The surface that this nanobody covers on its target, a rhodanese domain-containing protein from Sphingobacteriales, is made of helices and adjoining loops. It offers a small hydrophobic patch bordered by acidic residues, arginines and neutral polar groups.

Target sequence: MKTIVVDVRTTDEFNLDGHAEGSVNYPLDKIENYIDSLRQFDKVILVCRSGNRANIARSILLQAGISNIENQGAWQNVSMN

Starting nanobody sequence: QLQLVESGGGLVQAGGSLRLSCTASGSAILMGWFRQGPGKEREFVASIFVRSGRTYYADSVKGRFTISRDNAKNTLYLQMNSLKSEDTAVYYCAADTSELSSRDGLHWGKGTRVTVSS

This is the structural model for those sequences.
């Protein structure tokens, strides 16, 4: 099983405020650029500051045909299992 | 500082329609609508990428609501058709400018109330 944790916060937030270990930063305004690379994963976990941006990202990925997506809300609360 | 001002909310009968507007004071990359019903968490409704025009919808509103934008007026719209009582909520305009604004990454309007009576 291949799981990715995607943090959709801005690059400044990711680099300056900290981020979950092992997560990648695909900011919400650029998330469409990563759709093809995300198709290779069995599960996509989305995080942001509070969950609102992650809900937008989830809608984008679902409409692109990526089905196994979980919005885990704030990046501090992420769980890999 | 980006400001977002919603309007168009009101009381409407089930099965009816309303059109919400949101005027922005500056540029955004992505704009959208969220809503919060009584005693519920704020939920995503619809979004639009400003330049491409690509739109995305929550499943609960797909086919009934249409998001659009008038670029000349810098105004976002939400056309809400076939309204149901569960659509009753305060509707919030939101925008992503790719800049840190208030530490949650989205700019928010104050909301406009929609009440759907049956």
């Amino acid at each position: 099983m291949k799981t990715i944790v995607v943090d959709v916060r801005t690059t400044d937030e990711f680099n300056l405020d900290g981020h979950a270990e092992g997560s990648v930063n695909y900011p919400l305004d650029k998330i469409e650029n990563y759709i093809d690379s995300l198709r290779q994963f069995d599960k996509v976990i989305l995080v942001c500051r509070s969950g609102n941006r992650a809900n937008i990202a989830r809608s984008i990925l679902l409409q692109a045909g990526i089905s196994n997506i979980e919005n885990q809300g704030a990046w501090q609360n992420v769980s890999m299992n | 500082q980006l400001q977002l001002v919603e309007s168009g909310g009101g009381l409407v009968q089930a099965g009816g329609s309303l059109r919400l507007s949101c005027t922005a004071s500056g540029s955004a990359i992505l704009m959208g609508w969220f809503r919060q019903g009584p005693g519920k968490e704020r939920e995503f409704v619809a979004s639009i990428f400003v330049r491409s025009g690509r739109t995305y919808y929550a499943d609960s509103v797909k086919g009934r609501f249409t998001i659009s934008r008038d670029n000349a007026k810098n105004t976002l719209y939400l056309q809400m058709n076939s309204l149901k009582s569960e659509d009753t909520a305060v509707y919030y305009c939101a925008a992503d400018t790719s800049e840190l604004s208030s530490r949650d990454g989205l700019h928010w309007g104050k909301g406009t109330r929609v009440t759907v009576s049956s």

All structures and binding changes described here are computed by a model of the interface, and none is measured. Residues are numbered sequentially along each chain, without an antibody numbering scheme. Each mutant is made from, and compared with, the template, meaning the best design so far.

In the starting design, the binder's Leu30, Phe34 and Phe44 gather around target Ile56, while its Phe49 and Tyr56 cover target Ile60. Binder Arg54 forms a salt bridge with target Glu32. The binder's CDR3 loop passes target Asp29, Arg49 and Arg53.

T55Q/Y56L is predicted to weaken binding greatly. In the template, binder Thr55 makes a backbone hydrogen bond to target Gln63, and binder Tyr56 hydrogen-bonds to target Glu32 while lying against Ser59, Ile60 and Gln63. The model cannot place the mutant reliably. Leucine lacks both the ring and the hydroxyl of tyrosine, a plausible cause, although the two changes are not separated here.

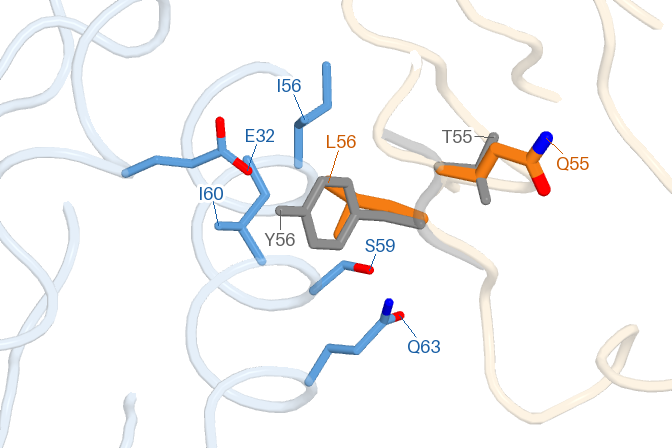
Y56L and T55Q are overlaid on the template's pose near target Glu32, Ser59, Ile60 and Gln63, with old side chains in gray, new ones in orange and target residues in blue. In every panel, a dashed line is a polar contact in that particular model; the description keeps to bonds found in a majority of the models.

For G105E, the predicted effect is strongly negative. Binder Gly105 only grazes target Glu13 and Arg53, and with glutamate there no dependable complex emerges. The loop may have no room for the side chain, or may need a backbone shape that glycine adopts most easily.

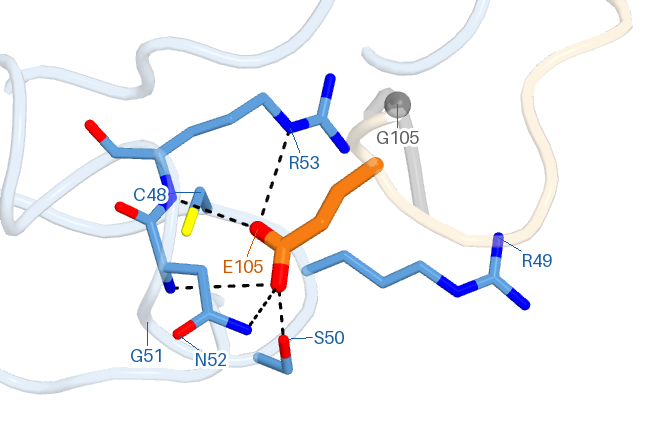
G105E is shown beside the target stretch from Cys48 to Arg53.

L106V makes the nanobody much less likely to bind, by the model. Binder Leu106 rests against target Arg53, whereas the mutant's position on the target is uncertain. Valine is shorter and branches closer to the backbone, so it may fail to reach the same surface.

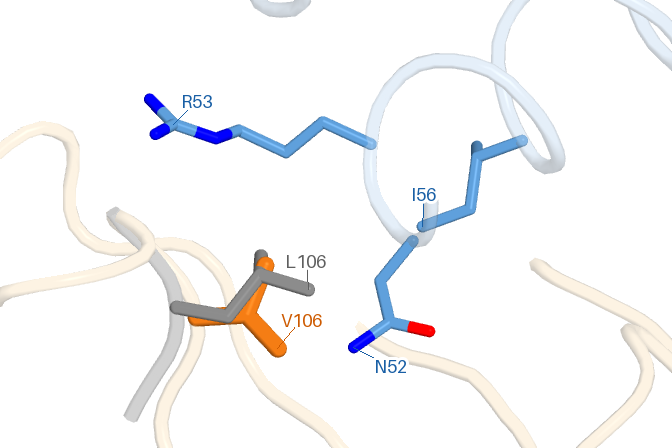
L106V appears with target Asn52, Arg53 and Ile56.

With Y56T, predicted binding is sharply reduced, and the model settles on no clear arrangement. Threonine has a hydroxyl, but is probably too short to bring it to target Glu32 or to cover Ser59, Ile60 and Gln63 as the tyrosine does.

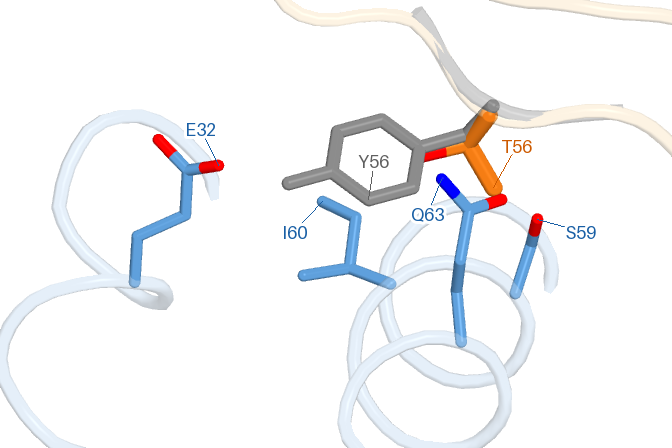
Y56T is overlaid on the template's pose among target Glu32, Ser59, Ile60 and Gln63.

R103Y is predicted to strengthen binding, and this mutant becomes the template. Binder residue 103 keeps its backbone hydrogen bond to target Arg49, and the new tyrosine also leans on that arginine. Next door, binder Asp104 gains a hydrogen bond to target Asn52. The benefit may come from these contacts or from removing a positive charge beside a positive target residue.

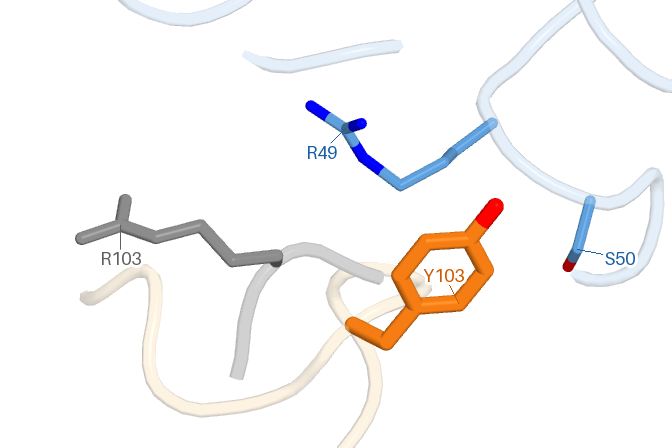
R103Y is shown next to target Arg49 and Ser50.

Y56F/G105R is predicted to impair binding severely. One change removes the hydroxyl that bonds to target Glu32, and the other puts a large cation where the binder's glycine skims target Arg53. Either could explain why the mutant has no trustworthy modelled interface.

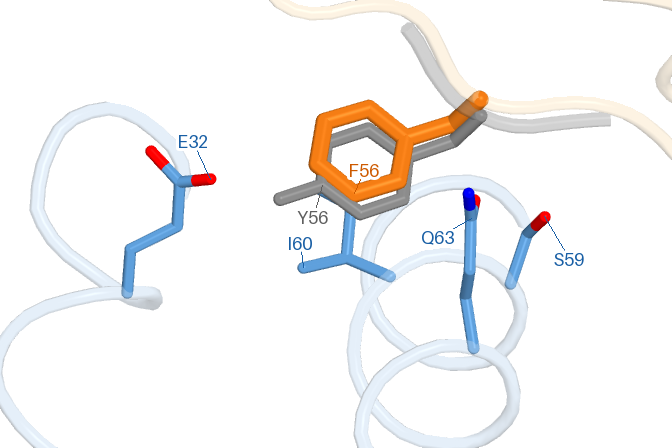
The Y56F change is shown with target Glu32, Ser59, Ile60 and Gln63.

F49H has a large negative predicted effect. Binder Phe49 lies against target Asp29, Glu32 and Ile60, and the histidine mutant cannot be positioned with confidence. A smaller, more polar ring is probably a poorer partner for the isoleucine.

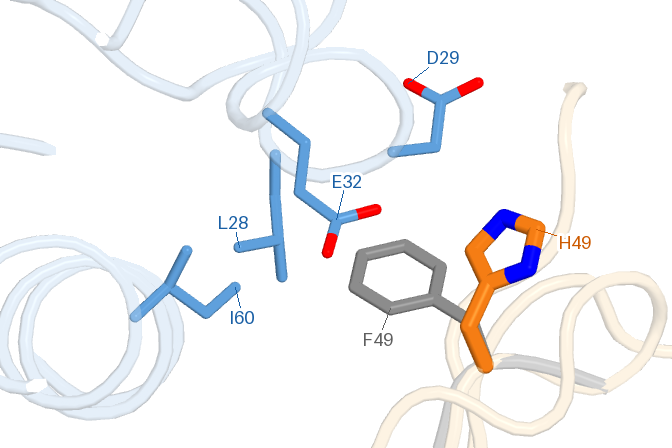
F49H is overlaid on the template's pose near target Leu28, Asp29, Glu32 and Ile60.

G105A is predicted to weaken binding markedly. The binder's glycine has only marginal contact with target Arg53, yet adding a single methyl group leaves the complex poorly defined. Since a small neutral residue fares as badly as glutamate, tight space or backbone geometry is a likelier explanation than charge.

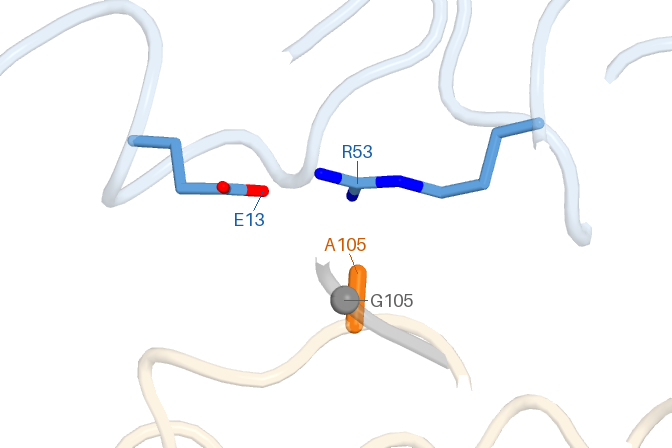
G105A appears with target Glu13 and Arg53.

With Y56R/Y103D, the nanobody is far less likely to bind, by the model. The binder gives up one tyrosine that bonds to target Glu32 and covers the helix around Ile60, and another that rests on target Arg49. No reliable new contacts can be assigned. The earlier mutants at position 56 make Y56R a suspect, but this pair cannot apportion the loss.

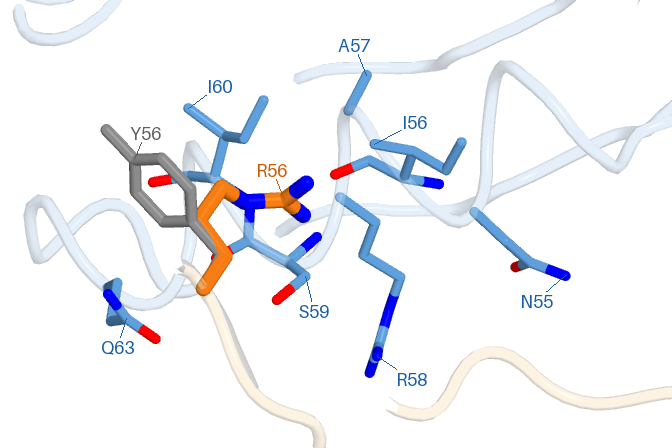
The Y56R change is overlaid on the template's pose along the target helix bearing Ile56, Ser59, Ile60 and Gln63.

For Y56F alone, predicted binding is greatly reduced, and again no convincing complex is found. Phenylalanine preserves the ring and lacks only the hydroxyl. This suggests that the hydrogen bond to target Glu32 matters in its own right and, taken with Y56T, that ring and hydroxyl are needed together.

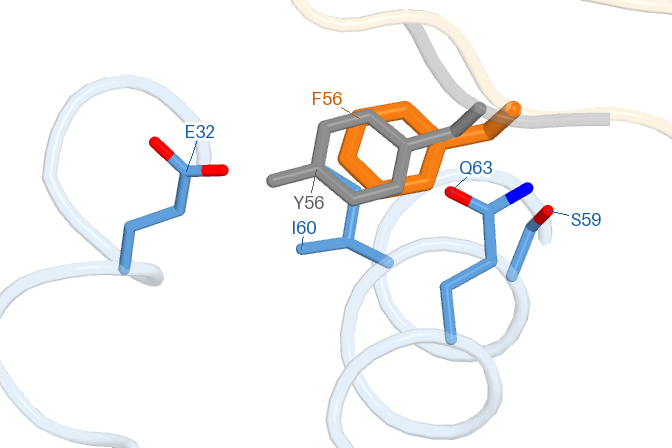
Y56F is shown among target Glu32, Ser59, Ile60 and Gln63.

D104N is predicted to impair binding heavily. Binder Asp104 hydrogen-bonds to target Asn52 and has a backbone hydrogen bond with Arg53, while the mutant's placement is unresolved. Asparagine is nearly the same size, so the loss probably reflects the missing negative charge near the target's arginines, or the exchange of an acceptor oxygen for a donor group.

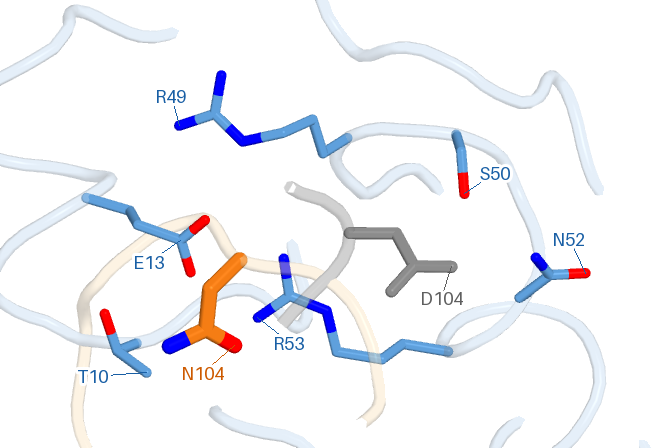
D104N is overlaid on the template's pose near target Arg49, Ser50, Asn52 and Arg53.

For Y103D alone, the predicted effect is positive, and the change is carried forward. The tyrosine's packing and backbone hydrogen bond with target Arg49 give way to a glancing contact, so the contacts do not explain the gain. Longer-range attraction might, since the ranking rises as binder residue 103 goes from positive to neutral to negative. The result also points to Y56R as the harmful part of Y56R/Y103D.

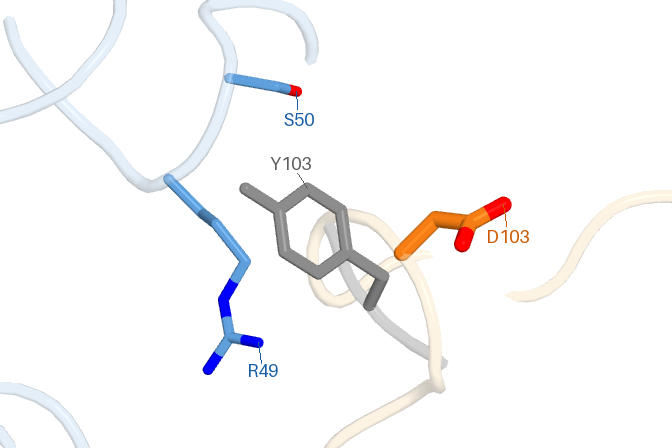
Y103D appears beside target Arg49 and Ser50.

L30V/D103L is predicted to weaken binding substantially, leaving the model unsure where the nanobody sits. Shortening binder Leu30 may loosen its fit against target Ile56, and leucine at 103 removes the negative charge near target Arg49. Their separate contributions are unknown.

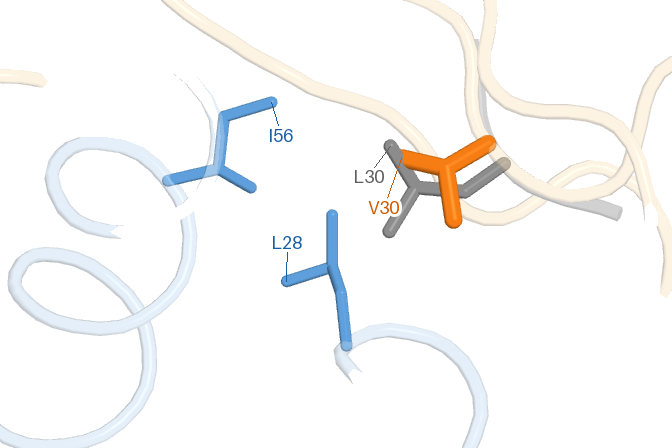
The L30V change is shown with target Leu28 and Ile56.

D96L/S98K is predicted to improve binding greatly, and both changes enter the template. Previously, binder Asp96 touches target Leu28 but sits close to the like charge of Asp29, whereas Leu96 fits against both. Binder Ser98 hydrogen-bonds to target Asp29, while Lys98 has no persistent partner. Binder Ser102 and Asp103 also gain backbone hydrogen bonds to target Arg49. Replacing repulsion with nonpolar contact is a reasonable explanation, but neither change is tested alone, so the credit belongs to the pair.

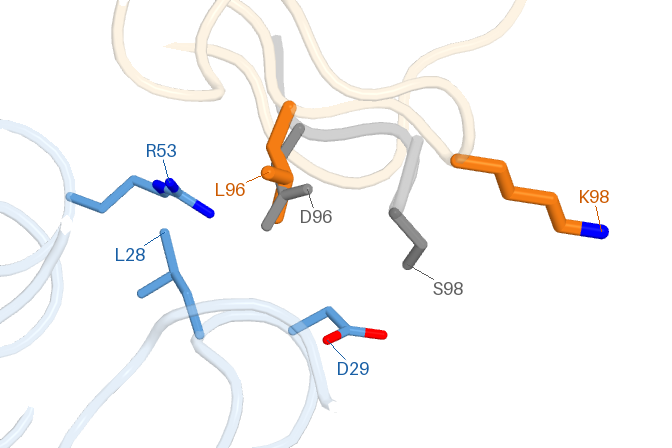
D96L and S98K are shown with target Leu28, Asp29 and Arg53.

With T55Q/L106D, predicted binding is steeply reduced. In this template, binder Leu106 nestles among target Asn52, Arg53 and Ile56, and binder Thr55 retains its backbone bond to target Gln63. The mutant yields no credible interface. Burying a carboxylate against isoleucine could be costly even with an arginine nearby, though T55Q may contribute too.

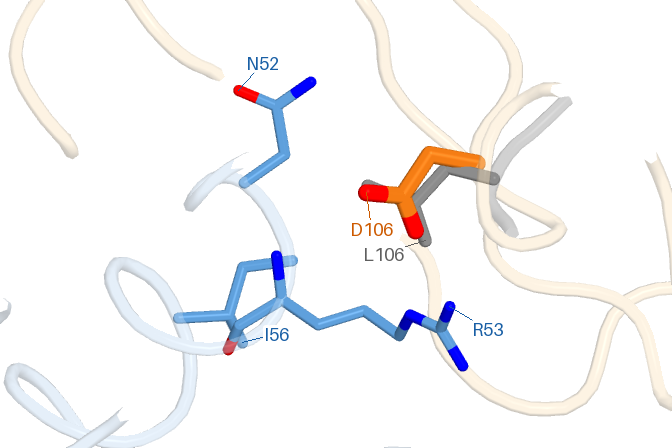
The L106D change appears with target Asn52, Arg53 and Ile56.

I29T/L106M is much less likely to bind, by the model. Binder Met106 touches target Asn52, Arg53 and Ile56 just as leucine does, but binder Thr29 scarcely reaches target Asp29, on which the isoleucine rests. Elsewhere, binder Leu30 gains contact with target Leu28, and binder Ser102 loses its backbone bond to target Arg49. The lost contacts may account for the decline, which cannot be assigned to either change.

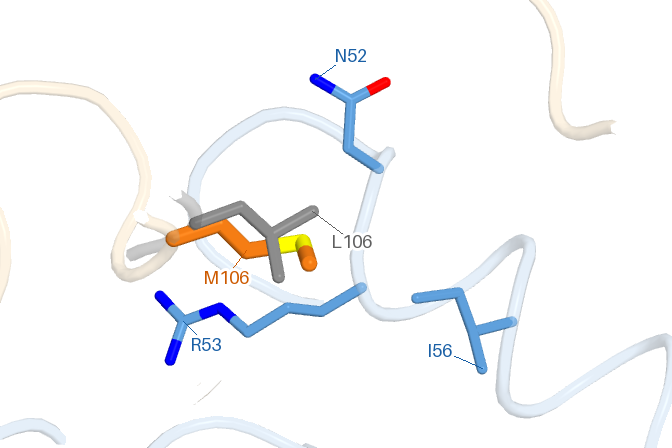
The L106M change is shown among target Asn52, Arg53 and Ile56.

F49Y is predicted to weaken binding. The binder's ring still lies on target Glu32 and Ile60, and its new hydroxyl bonds to the backbone of target Leu28, so the contacts alone do not explain the decline. Stripping water from the hydroxyl may cost more than the bond returns, consistent with the poor showing of polar histidine here.

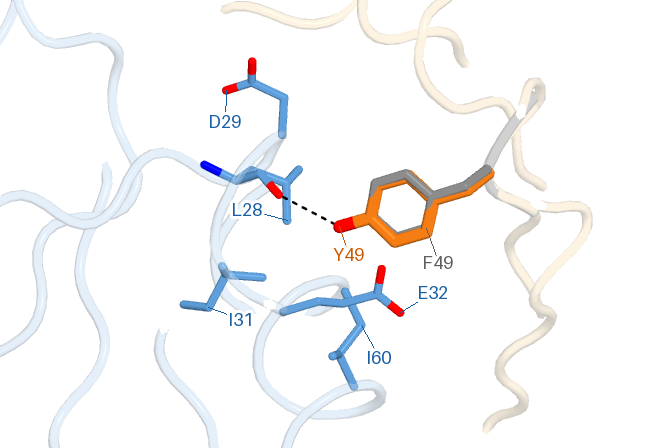
F49Y appears with target Leu28, Asp29, Glu32 and Ile60.

With S102D, predicted binding is essentially unchanged, and the template keeps its serine. Either residue makes the backbone hydrogen bond to target Arg49, which may be why the side chain matters little.

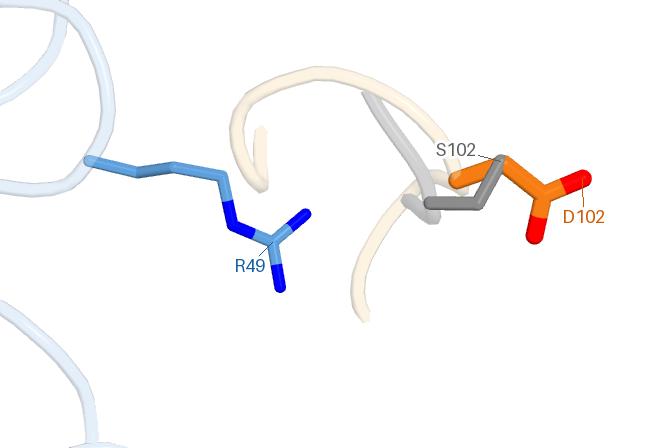
S102D is shown beside target Arg49.

The best design of the series carries D96L/S98K/R103D relative to the start. It is predicted to bind far better than the starting nanobody, and its interface is modelled with confidence.

Final nanobody sequence: QLQLVESGGGLVQAGGSLRLSCTASGSAILMGWFRQGPGKEREFVASIFVRSGRTYYADSVKGRFTISRDNAKNTLYLQMNSLKSEDTAVYYCAALTKELSSDDGLHWGKGTRVTVSS

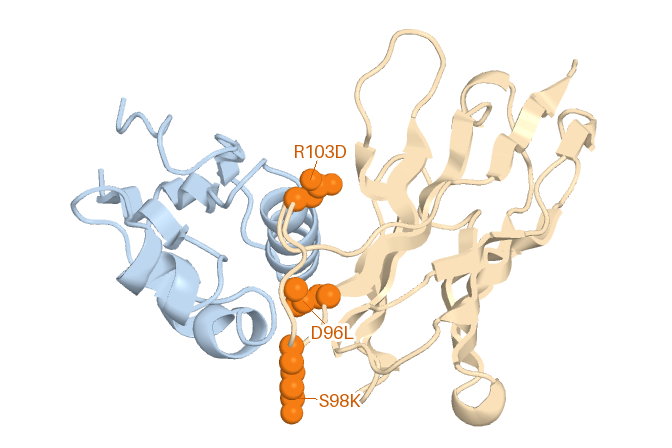
The whole final complex is shown with the target in pale blue, the binder in pale orange and the side chains changed by D96L/S98K/R103D as orange spheres.

Against this target, the predictions favor a binder that covers Ile56 and Ile60 with hydrophobic side chains, supplied here by the binder's Leu30, Phe34, Phe44, Phe49 and Leu106. Binder position 56 calls for tyrosine, whose ring lies on the helix while its hydroxyl joins binder Arg54 in engaging target Glu32. Near target Leu28 and Asp29, leucine at binder position 96, tested together with lysine at 98, is preferred to an acid. Facing target Arg49, Asn52 and Arg53, the favored binder loop has aspartate at 103 and 104 and glycine at 105, with either serine or aspartate at 102.

The predictions argue against placing like charges beside target Asp29 or Arg49. In the binder, they also disfavor a more polar ring at 49, loss of the hydroxyl or ring at 56, a neutral amide at 104, an added side chain at 105 and a shorter one at 106, however conservative such changes may look.